# A minibinder at the strand edge of an acyl-CoA thioesterase

One phenylalanine stood out on this acyl-CoA thioesterase from an Acidobacteriota bacterium. Its ring projected from the start of a helix, and a 92-residue minibinder surrounded it with side chains from a helix, a loop and its own sheet. All structures and binding changes described here were computational predictions, not experimental observations.

Target sequence: MESDRFSREELLAAPPAKWSWPLRVRLQDVDAAGVVFFARYLEFFHDALMAYLDEQGFDLPRLLEEGEVLAPVKHAEADYLRPLRFGQRCAVEVLAAKVETTQVTVAYRLRLEDGTIAAVGQSVHVAVDARSFERRELPDGIASALECL

Starting binder: SYYELRSILFDAVYDFLDRHNIFFNAPGSVVDVDFFLDAAGNVEMRIRQRERDEDDDDPPEIVLRAIRNDDGSLTIDIVYRSGGREIRETIN

Predicted structure:
Amino acid sequence: MESDRFSREELLAAPPAKWSWPLRVRLQDVDAAGVVFFARYLEFFHDALMAYLDEQGFDLPRLLEEGEVLAPVKHAEADYLRPLRFGQRCAVEVLAAKVETTQVTVAYRLRLEDGTIAAVGQSVHVAVDARSFERRELPDGIASALECL
Amino acid sequence: SYYELRSILFDAVYDFLDRHNIFFNAPGSVVDVDFFLDAAGNVEMRIRQRERDEDDDDPPEIVLRAIRNDDGSLTIDIVYRSGGREIRETIN
Repeated sequence: MESDRFSREELLAAPPAKWSWPLRVRLQDVDAAGVVFFARYLEFFHDALMAYLDEQGFDLPRLLEEGEVLAPVKHAEADYLRPLRFGQRCAVEVLAAKVETTQVTVAYRLRLEDGTIAAVGQSVHVAVDARSFERRELPDGIASALECL
Repeated sequence: SYYELRSILFDAVYDFLDRHNIFFNAPGSVVDVDFFLDAAGNVEMRIRQRERDEDDDDPPEIVLRAIRNDDGSLTIDIVYRSGGREIRETIN
């Protein structure tokens, strides 16, 4: 039976992503222990997805301000393999998406400059009406862009 | 907006964890975050830290509930549970 989630094995073994988003760990990203705070990984993943959609030509600020559909996160997870520290260069690979009528699951892999995988994760986004918050269909353009991952 | 609210909630979690010296991203673990939203603008965010190789039916958990008050202000309730330890805070 096919799941709406990716397995750990799928995330780790995925082919090199067609699209990735480079970033460098900033001082504000680290906690008192000198390593990146857990939620920052999830925000790195989300930023990478937004960067992908921006590159695909979507005017995200306008869609958030004027759009009839929102796609809030229902679930996000990360499997932490290596700590990240201030100044490290890495990239978020946006690996794949499982696109459904009213939701999409997006897979991510965070890779260090030396090729080491520091984390894998995924997020489930649900399409809702901007006013009622009831489930509705993903916009066709967004769904198509996600299918091209 | 929803994305502003999410950022506010993650900031609240960060401040809470920092104040209580709690760490949620040790190697070998998985962190899950679930969001529950309603049309009134209320949000519950549930965060769990699980060991990758263990079947843990009571992992460390943080539950945040953001309630939109009648005047438009936000109340955030935070509950942390791990083992027998529990910490509760309310932010207005």

That ring was the target's Phe38, enclosed by the binder's Val13, Leu17, Phe24, Asn25, Val31 and Ile47. Beside it, the binder's first strand paired through backbone hydrogen bonds with the target strand running from Val73 to Tyr80. The binder's first helix lay across the target's Phe37, Ala39, Glu43 and His46.

Each step mutated one binder residue and was compared with the working design, the best sequence up to that point.

## Step 1: Val30 to Glu

Val30, in the binder's first strand, rested against the target's Asp79. With Val30 changed to Glu, this binder was predicted to grip the target about the same, and valine stayed. Glutamate kept the contact but brought like charges together. Its flexibility may have let the carboxylate turn toward solvent, limiting the repulsion.

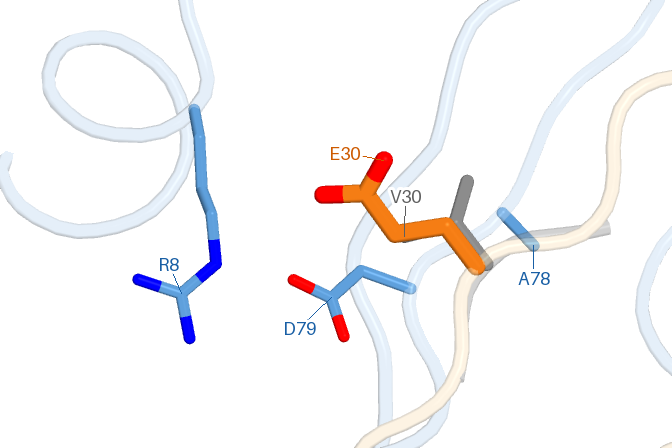
Val30 to Glu beside the target's Arg8, Ala78 and Asp79, with the old side chain gray, the new one orange and target residues blue. Throughout, dashed lines are the polar contacts of just the one model drawn; a bond that most other predictions lack is treated as absent in the text.

## Step 2: Tyr14 to Glu

Tyr14, on the binder's first helix, lay against the target's Asp31 and Phe37. Predicted binding with glutamate here held, and the mutation was set aside. Glu14 lost Asp31 but still met Phe37 and formed a salt bridge with the target's Arg40, which plausibly compensated for the missing ring.

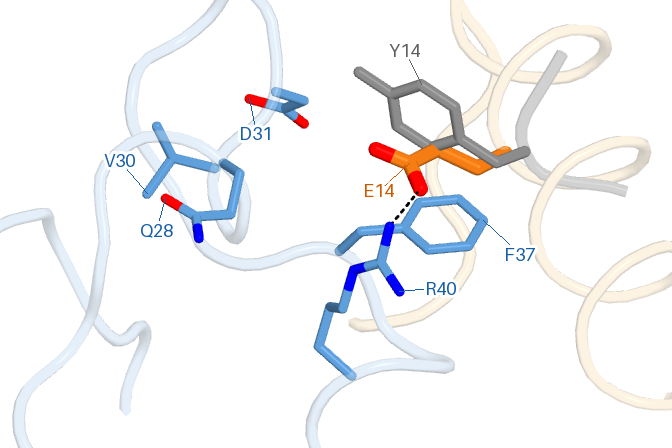
Tyr14 to Glu, with the target's Asp31, Phe37 and Arg40.

## Step 3: Asp18 to Asn

Asp18, farther along that helix, only grazed the target's Ala32. Carrying Asn18, the binder was expected to attach with about equal firmness, so aspartate remained. Asparagine brushed the target's Asp31 and Ala32, apparently too lightly for the loss of charge to matter.

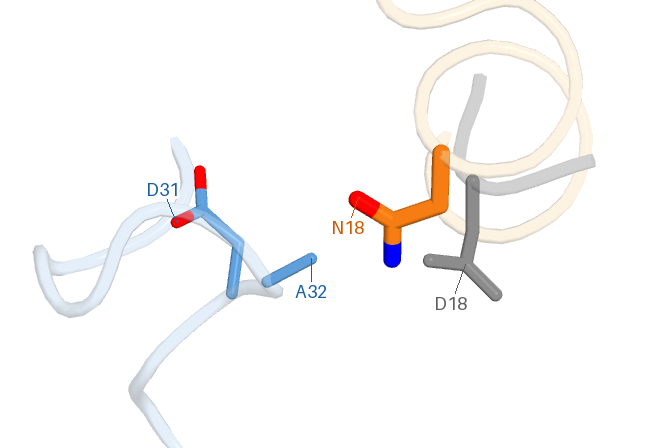
Asp18 to Asn near the target's Asp31 and Ala32.

## Step 4: Asp34 to Asn

Asp34, in the binder's first strand, formed a hydrogen bond with the target's His75. With asparagine in its place, the modelled grip was about the same, and the working design did not change. The amide preserved the hydrogen bond, suggesting that a neutral polar group could serve this histidine as well as a charged one.

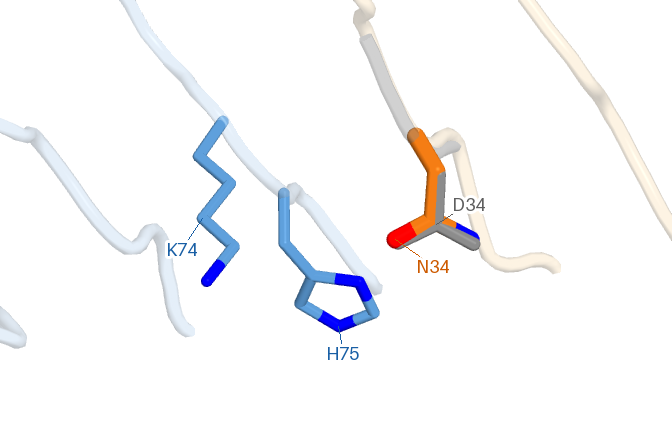
Asp34 to Asn opposite the target's Lys74 and His75.

## Step 5: Arg52 to Pro

From a binder loop, Arg52 made a salt bridge with the target's Asp79 and a hydrogen bond to the backbone of Tyr80, but also sat against the like-charged Arg8. Computed binding with Pro52 held, and arginine was retained. Proline touched only the target's Arg8. Relief from repulsion may have offset the lost bonds, which may themselves have been worth little in competition with water.

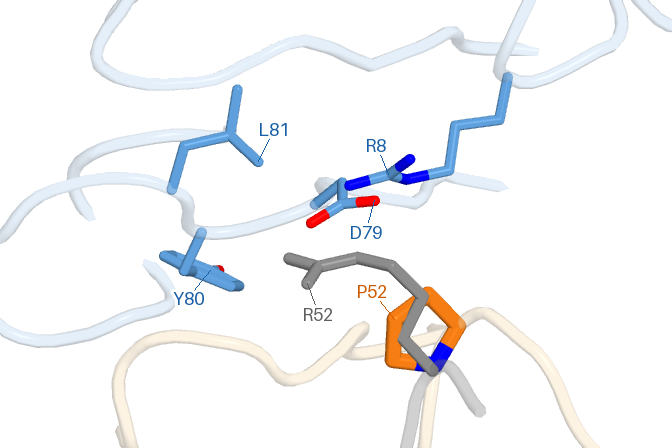
Arg52 to Pro, with the target's Arg8, Asp79, Tyr80 and Leu81.

## Step 6: Tyr2 to Phe

Tyr2, at the start of the binder's first helix, leaned on the target's Pro72 and formed a hydrogen bond with the backbone of Val73. Carrying Phe2, the binder was predicted to attach more firmly, and this became the working design.

Phenylalanine kept the proline contact and gave up the hydrogen bond. A partly buried hydroxyl must shed its water, and this one's bond may not have repaid that cost. At the far end of the interface, the binder's Pro27 also met the target's Pro83, although that contact appeared in neutral steps too.

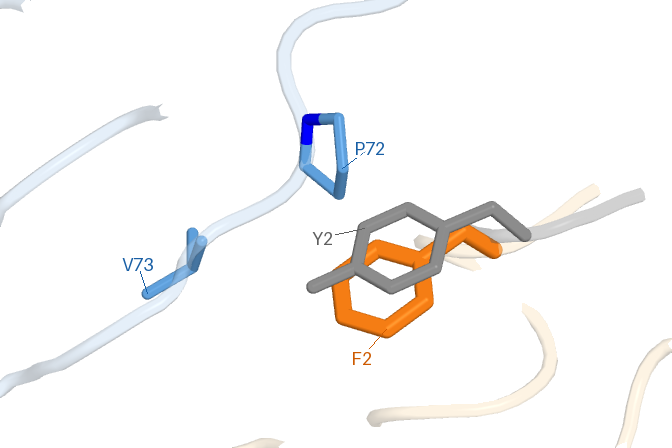
Tyr2 to Phe beside the target's Pro72 and Val73.

## Step 7: Asp38 to Met

The binder's Asp38, at the end of its first strand, made glancing contact with the target's Phe133. With methionine there, the predicted grip was about the same, and the mutation was dropped. Met38 found no consistent partner on the target, so its hydrophobic surface probably had nothing to bury against.

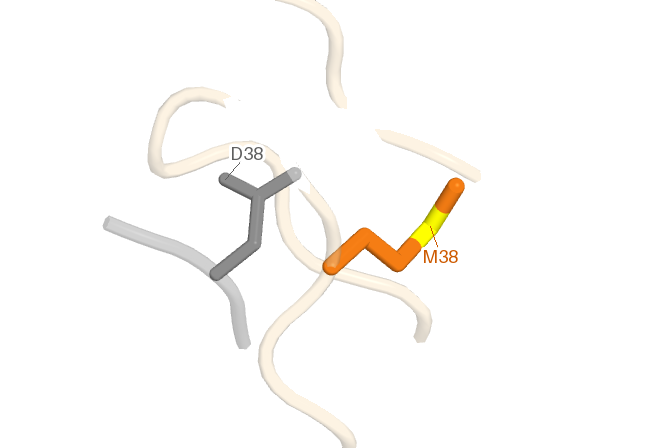
Asp38 to Met, with the old binder laid onto the new pose and no target residue close enough to draw.

## Step 8: Asp32 to Glu

Asp32, in the binder's first strand, touched the target's His75 and lay near the like-charged Glu77. Modelled binding with Glu32 held, leaving aspartate in place. The longer side chain reached both target residues, but it carried the same charge, so any gain in contact may have been cancelled by repulsion.

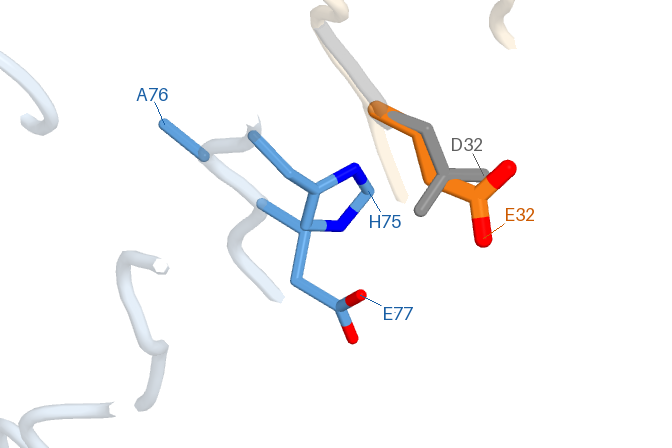
Asp32 to Glu across from the target's His75, Ala76 and Glu77.

## Step 9: Ser7 to Thr

Ser7, on the binder's first helix, just reached the target's Glu43. Carrying Thr7, the binder was expected to attach about as firmly, and serine was kept. Threonine's contact was equally faint, suggesting that the added methyl group lay outside the closely fitted interface.

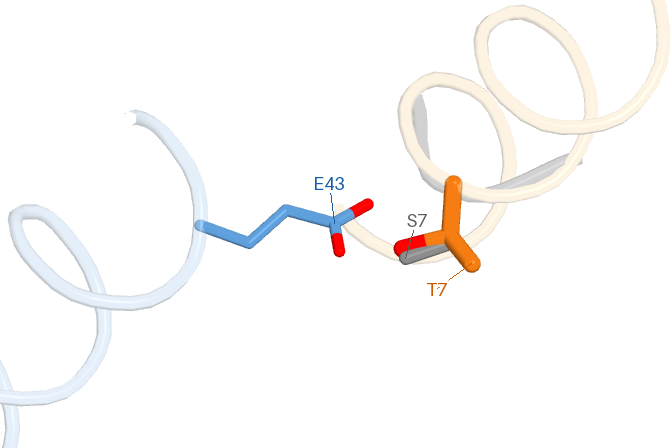
Ser7 to Thr near the target's Glu43.

## Step 10: Tyr14 to Ile

The binder's Tyr14 still spanned the target's Asp31 and Phe37. With isoleucine replacing it, this binder was predicted to grip the target worse, and tyrosine stayed.

Ile14 touched the target's Phe37, Ala39 and Arg40 but not Asp31, while the binder's Leu17 shifted from Phe37 to Phe38 and its Tyr3 left His46. Losing the ring could not be the whole explanation, since glutamate had been tolerated. Isoleucine offered no salt bridge in exchange, and its branching at the beta carbon, next to the backbone, probably suited the helix less well.

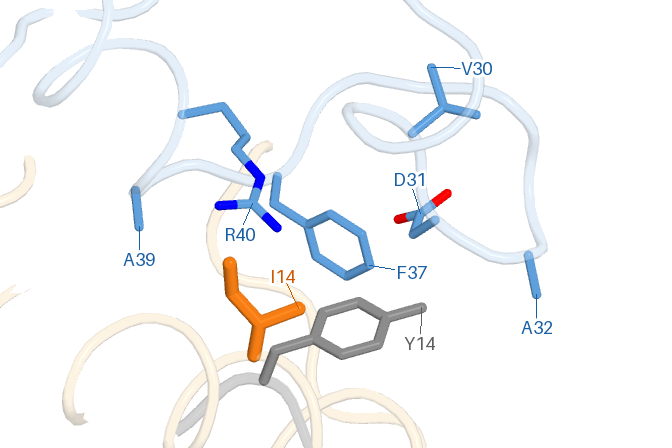
Tyr14 to Ile among the target's Asp31, Phe37, Ala39 and Arg40.

## Step 11: Phe10 to Lys

Phe10, on the binder's first helix, covered the target's Ala39 and Glu43. Predicted binding with Lys10 worsened sharply, and the mutation was rejected.

Lysine formed a salt bridge with Glu43 but no longer touched Ala39. The binder's Tyr3 and Arg6 both lost the target's His46, and new contacts nearby suggested that the helix had shifted. The ring had probably filled the space above the small alanine and seated the helix, a role that an ion pair could not take over.

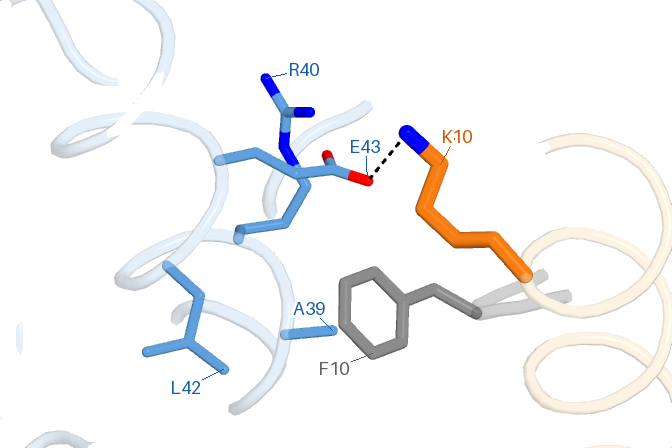
Phe10 to Lys, with the target's Ala39, Arg40, Leu42 and Glu43.

## Step 12: Ser29 to Asn

Ser29, early in the binder's first strand, shared a backbone hydrogen bond with the target's Tyr80. Carrying Asn29, the binder was computed to attach with about equal firmness, and serine remained. The bond survived and nothing else changed, as would be expected where the main chain did the binding.

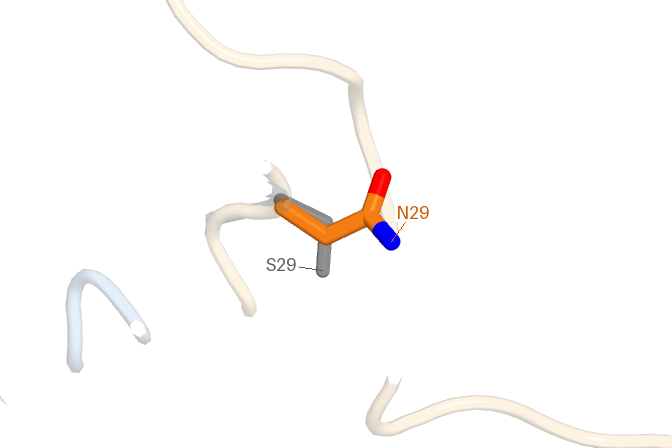
Ser29 to Asn, with no target residue near enough to be drawn.

## Step 13: Tyr3 to Arg

In the working design, the binder's Tyr3 lay against the target's His46 and Leu64 and formed a hydrogen bond with the backbone of Ala71. With arginine here, the predicted grip was about the same, so tyrosine was retained. Arg3 kept only His46. The contacts did not explain why those losses cost so little.

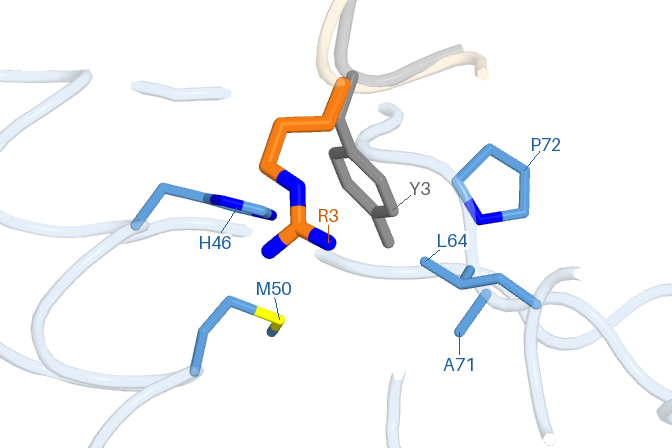
Tyr3 to Arg near the target's His46, Leu64 and Ala71.

## Step 14: Asp34 to Pro

The binder's Asp34 still had its hydrogen bond to the target's His75. Modelled binding with Pro34 worsened, and aspartate stayed.

Proline only skimmed the target's Lys74 and His75, and the neighboring binder residue Val33 lost its contact with the target's Leu42. That loss had also accompanied the harmless Asn34, so the likelier causes were the missing hydrogen bond and proline's poor fit in a strand, where it restricts the backbone and lacks an amide hydrogen.

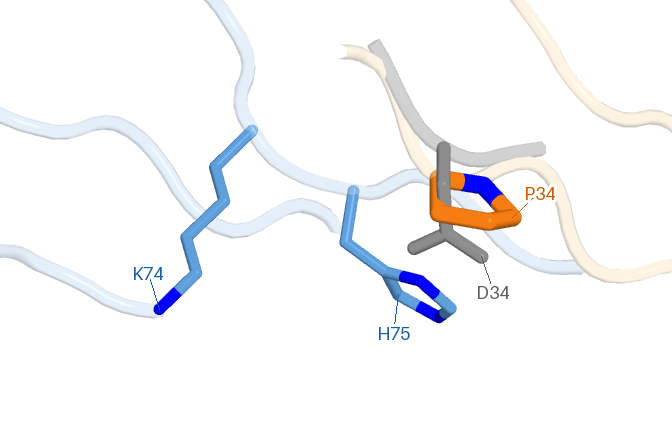
Asp34 to Pro opposite the target's Lys74 and His75.

## Step 15: Val30 to Ile

Val30 of the binder's first strand still rested on the target's Asp79. Carrying Ile30, the binder was predicted to attach more firmly, and the mutation joined Phe2 in the working design.

Isoleucine touched the same residue and gained no new partner, so the contacts alone did not explain the gain. It may have fitted more closely by adding a carbon while keeping the beta branching that strands favor. Glutamate had also added length, but was unbranched at that carbon and matched Asp79 in charge.

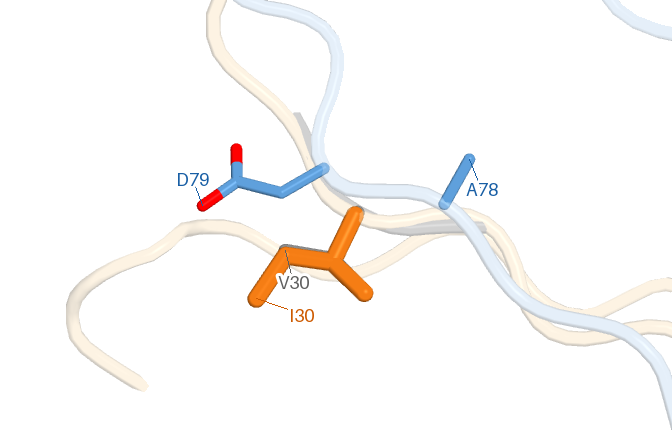
Val30 to Ile beside the target's Ala78 and Asp79.

## Step 16: Tyr14 to Val

Tyr14 remained the binder helix's link to the target's Asp31 and Phe37. With valine in its place, this binder was predicted to grip the target far worse, and the mutation was discarded.

Val14 touched only the target's Phe37 and Arg40. The binder's Asp11 came near the target's like-charged Glu43, and the binder lost contacts with Tyr80, Pro83 and Phe133 at the edges of the site. Valine shared isoleucine's branching and lack of charge but filled less space, which could explain the larger penalty.

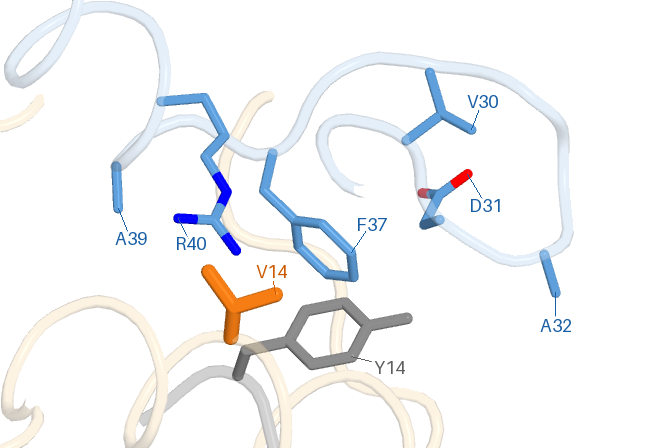
Tyr14 to Val among the target's Asp31, Phe37, Ala39 and Arg40.

## Step 17: Pro27 to Tyr

Pro27, in the loop before the binder's first strand, touched the target's Pro83. Computed binding with Tyr27 held, and proline was kept. Tyrosine lay against the target's Tyr80, Arg82 and Pro83 and formed hydrogen bonds with Tyr41 and the backbone of Val36. Burying its hydroxyl and loosening the loop may have consumed what those contacts provided.

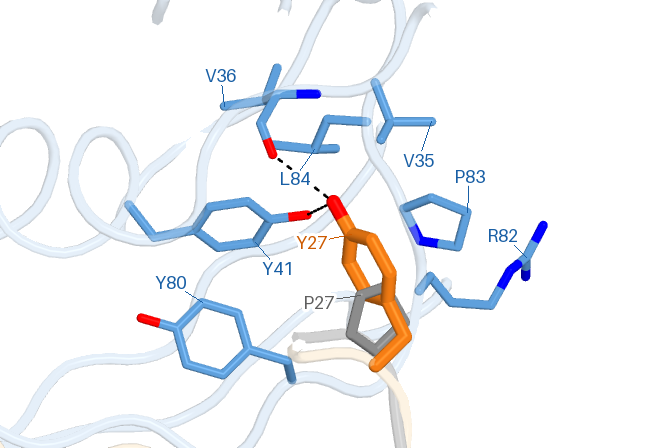
Pro27 to Tyr, with the target's Val36, Tyr41, Tyr80, Arg82 and Pro83.

## Step 18: Phe24 to Met

Phe24, in the same binder loop, pressed against the target's Phe38. Carrying Met24, the binder was expected to attach less firmly, so phenylalanine remained. Methionine still reached Phe38, but its slender, flexible chain probably matched the target's ring less well than another rigid aromatic ring had.

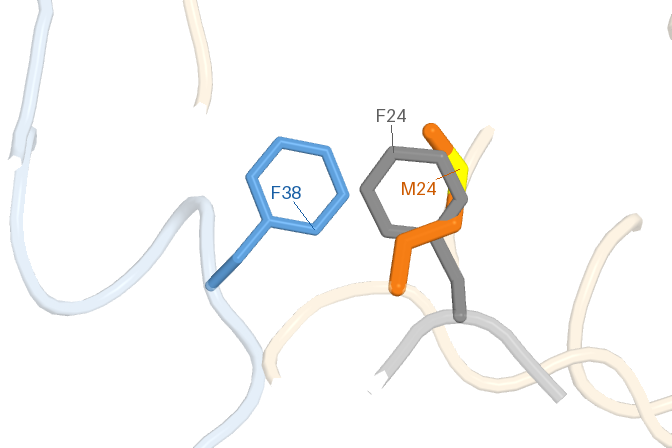
Phe24 to Met against the target's Phe38.

## The resulting design

The best design carried Tyr2 to Phe and Val30 to Ile. It was predicted to bind better than the starting sequence, and its interface was modelled with confidence.

Final binder: SFYELRSILFDAVYDFLDRHNIFFNAPGSIVDVDFFLDAAGNVEMRIRQRERDEDDDDPPEIVLRAIRNDDGSLTIDIVYRSGGREIRETIN

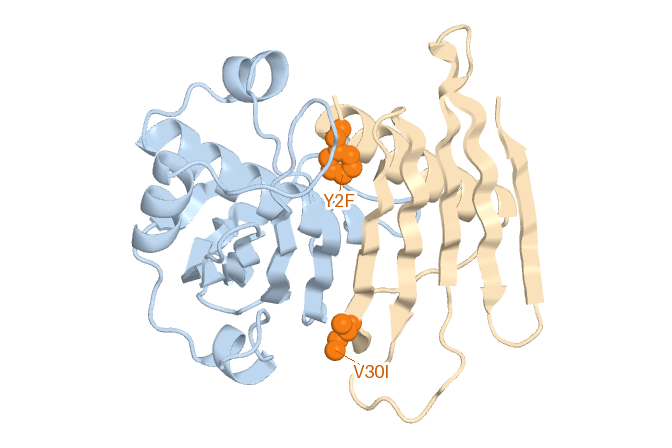
The whole final complex, with the target pale blue, the binder pale orange and the side chains that differ from the start as orange spheres.

## What the target asked of a binder

The predictions favored aromatic side chains at the main packing sites: the binder's Phe10 over the target's Ala39 and Glu43, Phe24 against Phe38, and Phe2, in preference to tyrosine, beside Pro72. Binder position 14 did well with tyrosine against the target's Asp31 and Phe37, and comparably with a glutamate that reached Arg40.

Along the paired strands, they favored isoleucine at binder position 30 and a hydrogen-bonding aspartate or asparagine at 34, facing the target's His75. The binder's Gly28, Ser29, Val31, Val33 and Phe35 supplied the backbone pairing, although only Ser29 among them was varied. Binder positions 3, 7, 18, 27, 29, 32, 38 and 52 each tolerated the one substitution tried.

The predictions argued against isoleucine or valine at position 14 of the binder's helix, proline at 34 in its strand, and replacing the rings at 10 and 24 with lysine and methionine, respectively. New salt bridges and hydrogen bonds brought no predicted gain where they appeared, and both improvements came from small, nonpolar refinements of existing contacts.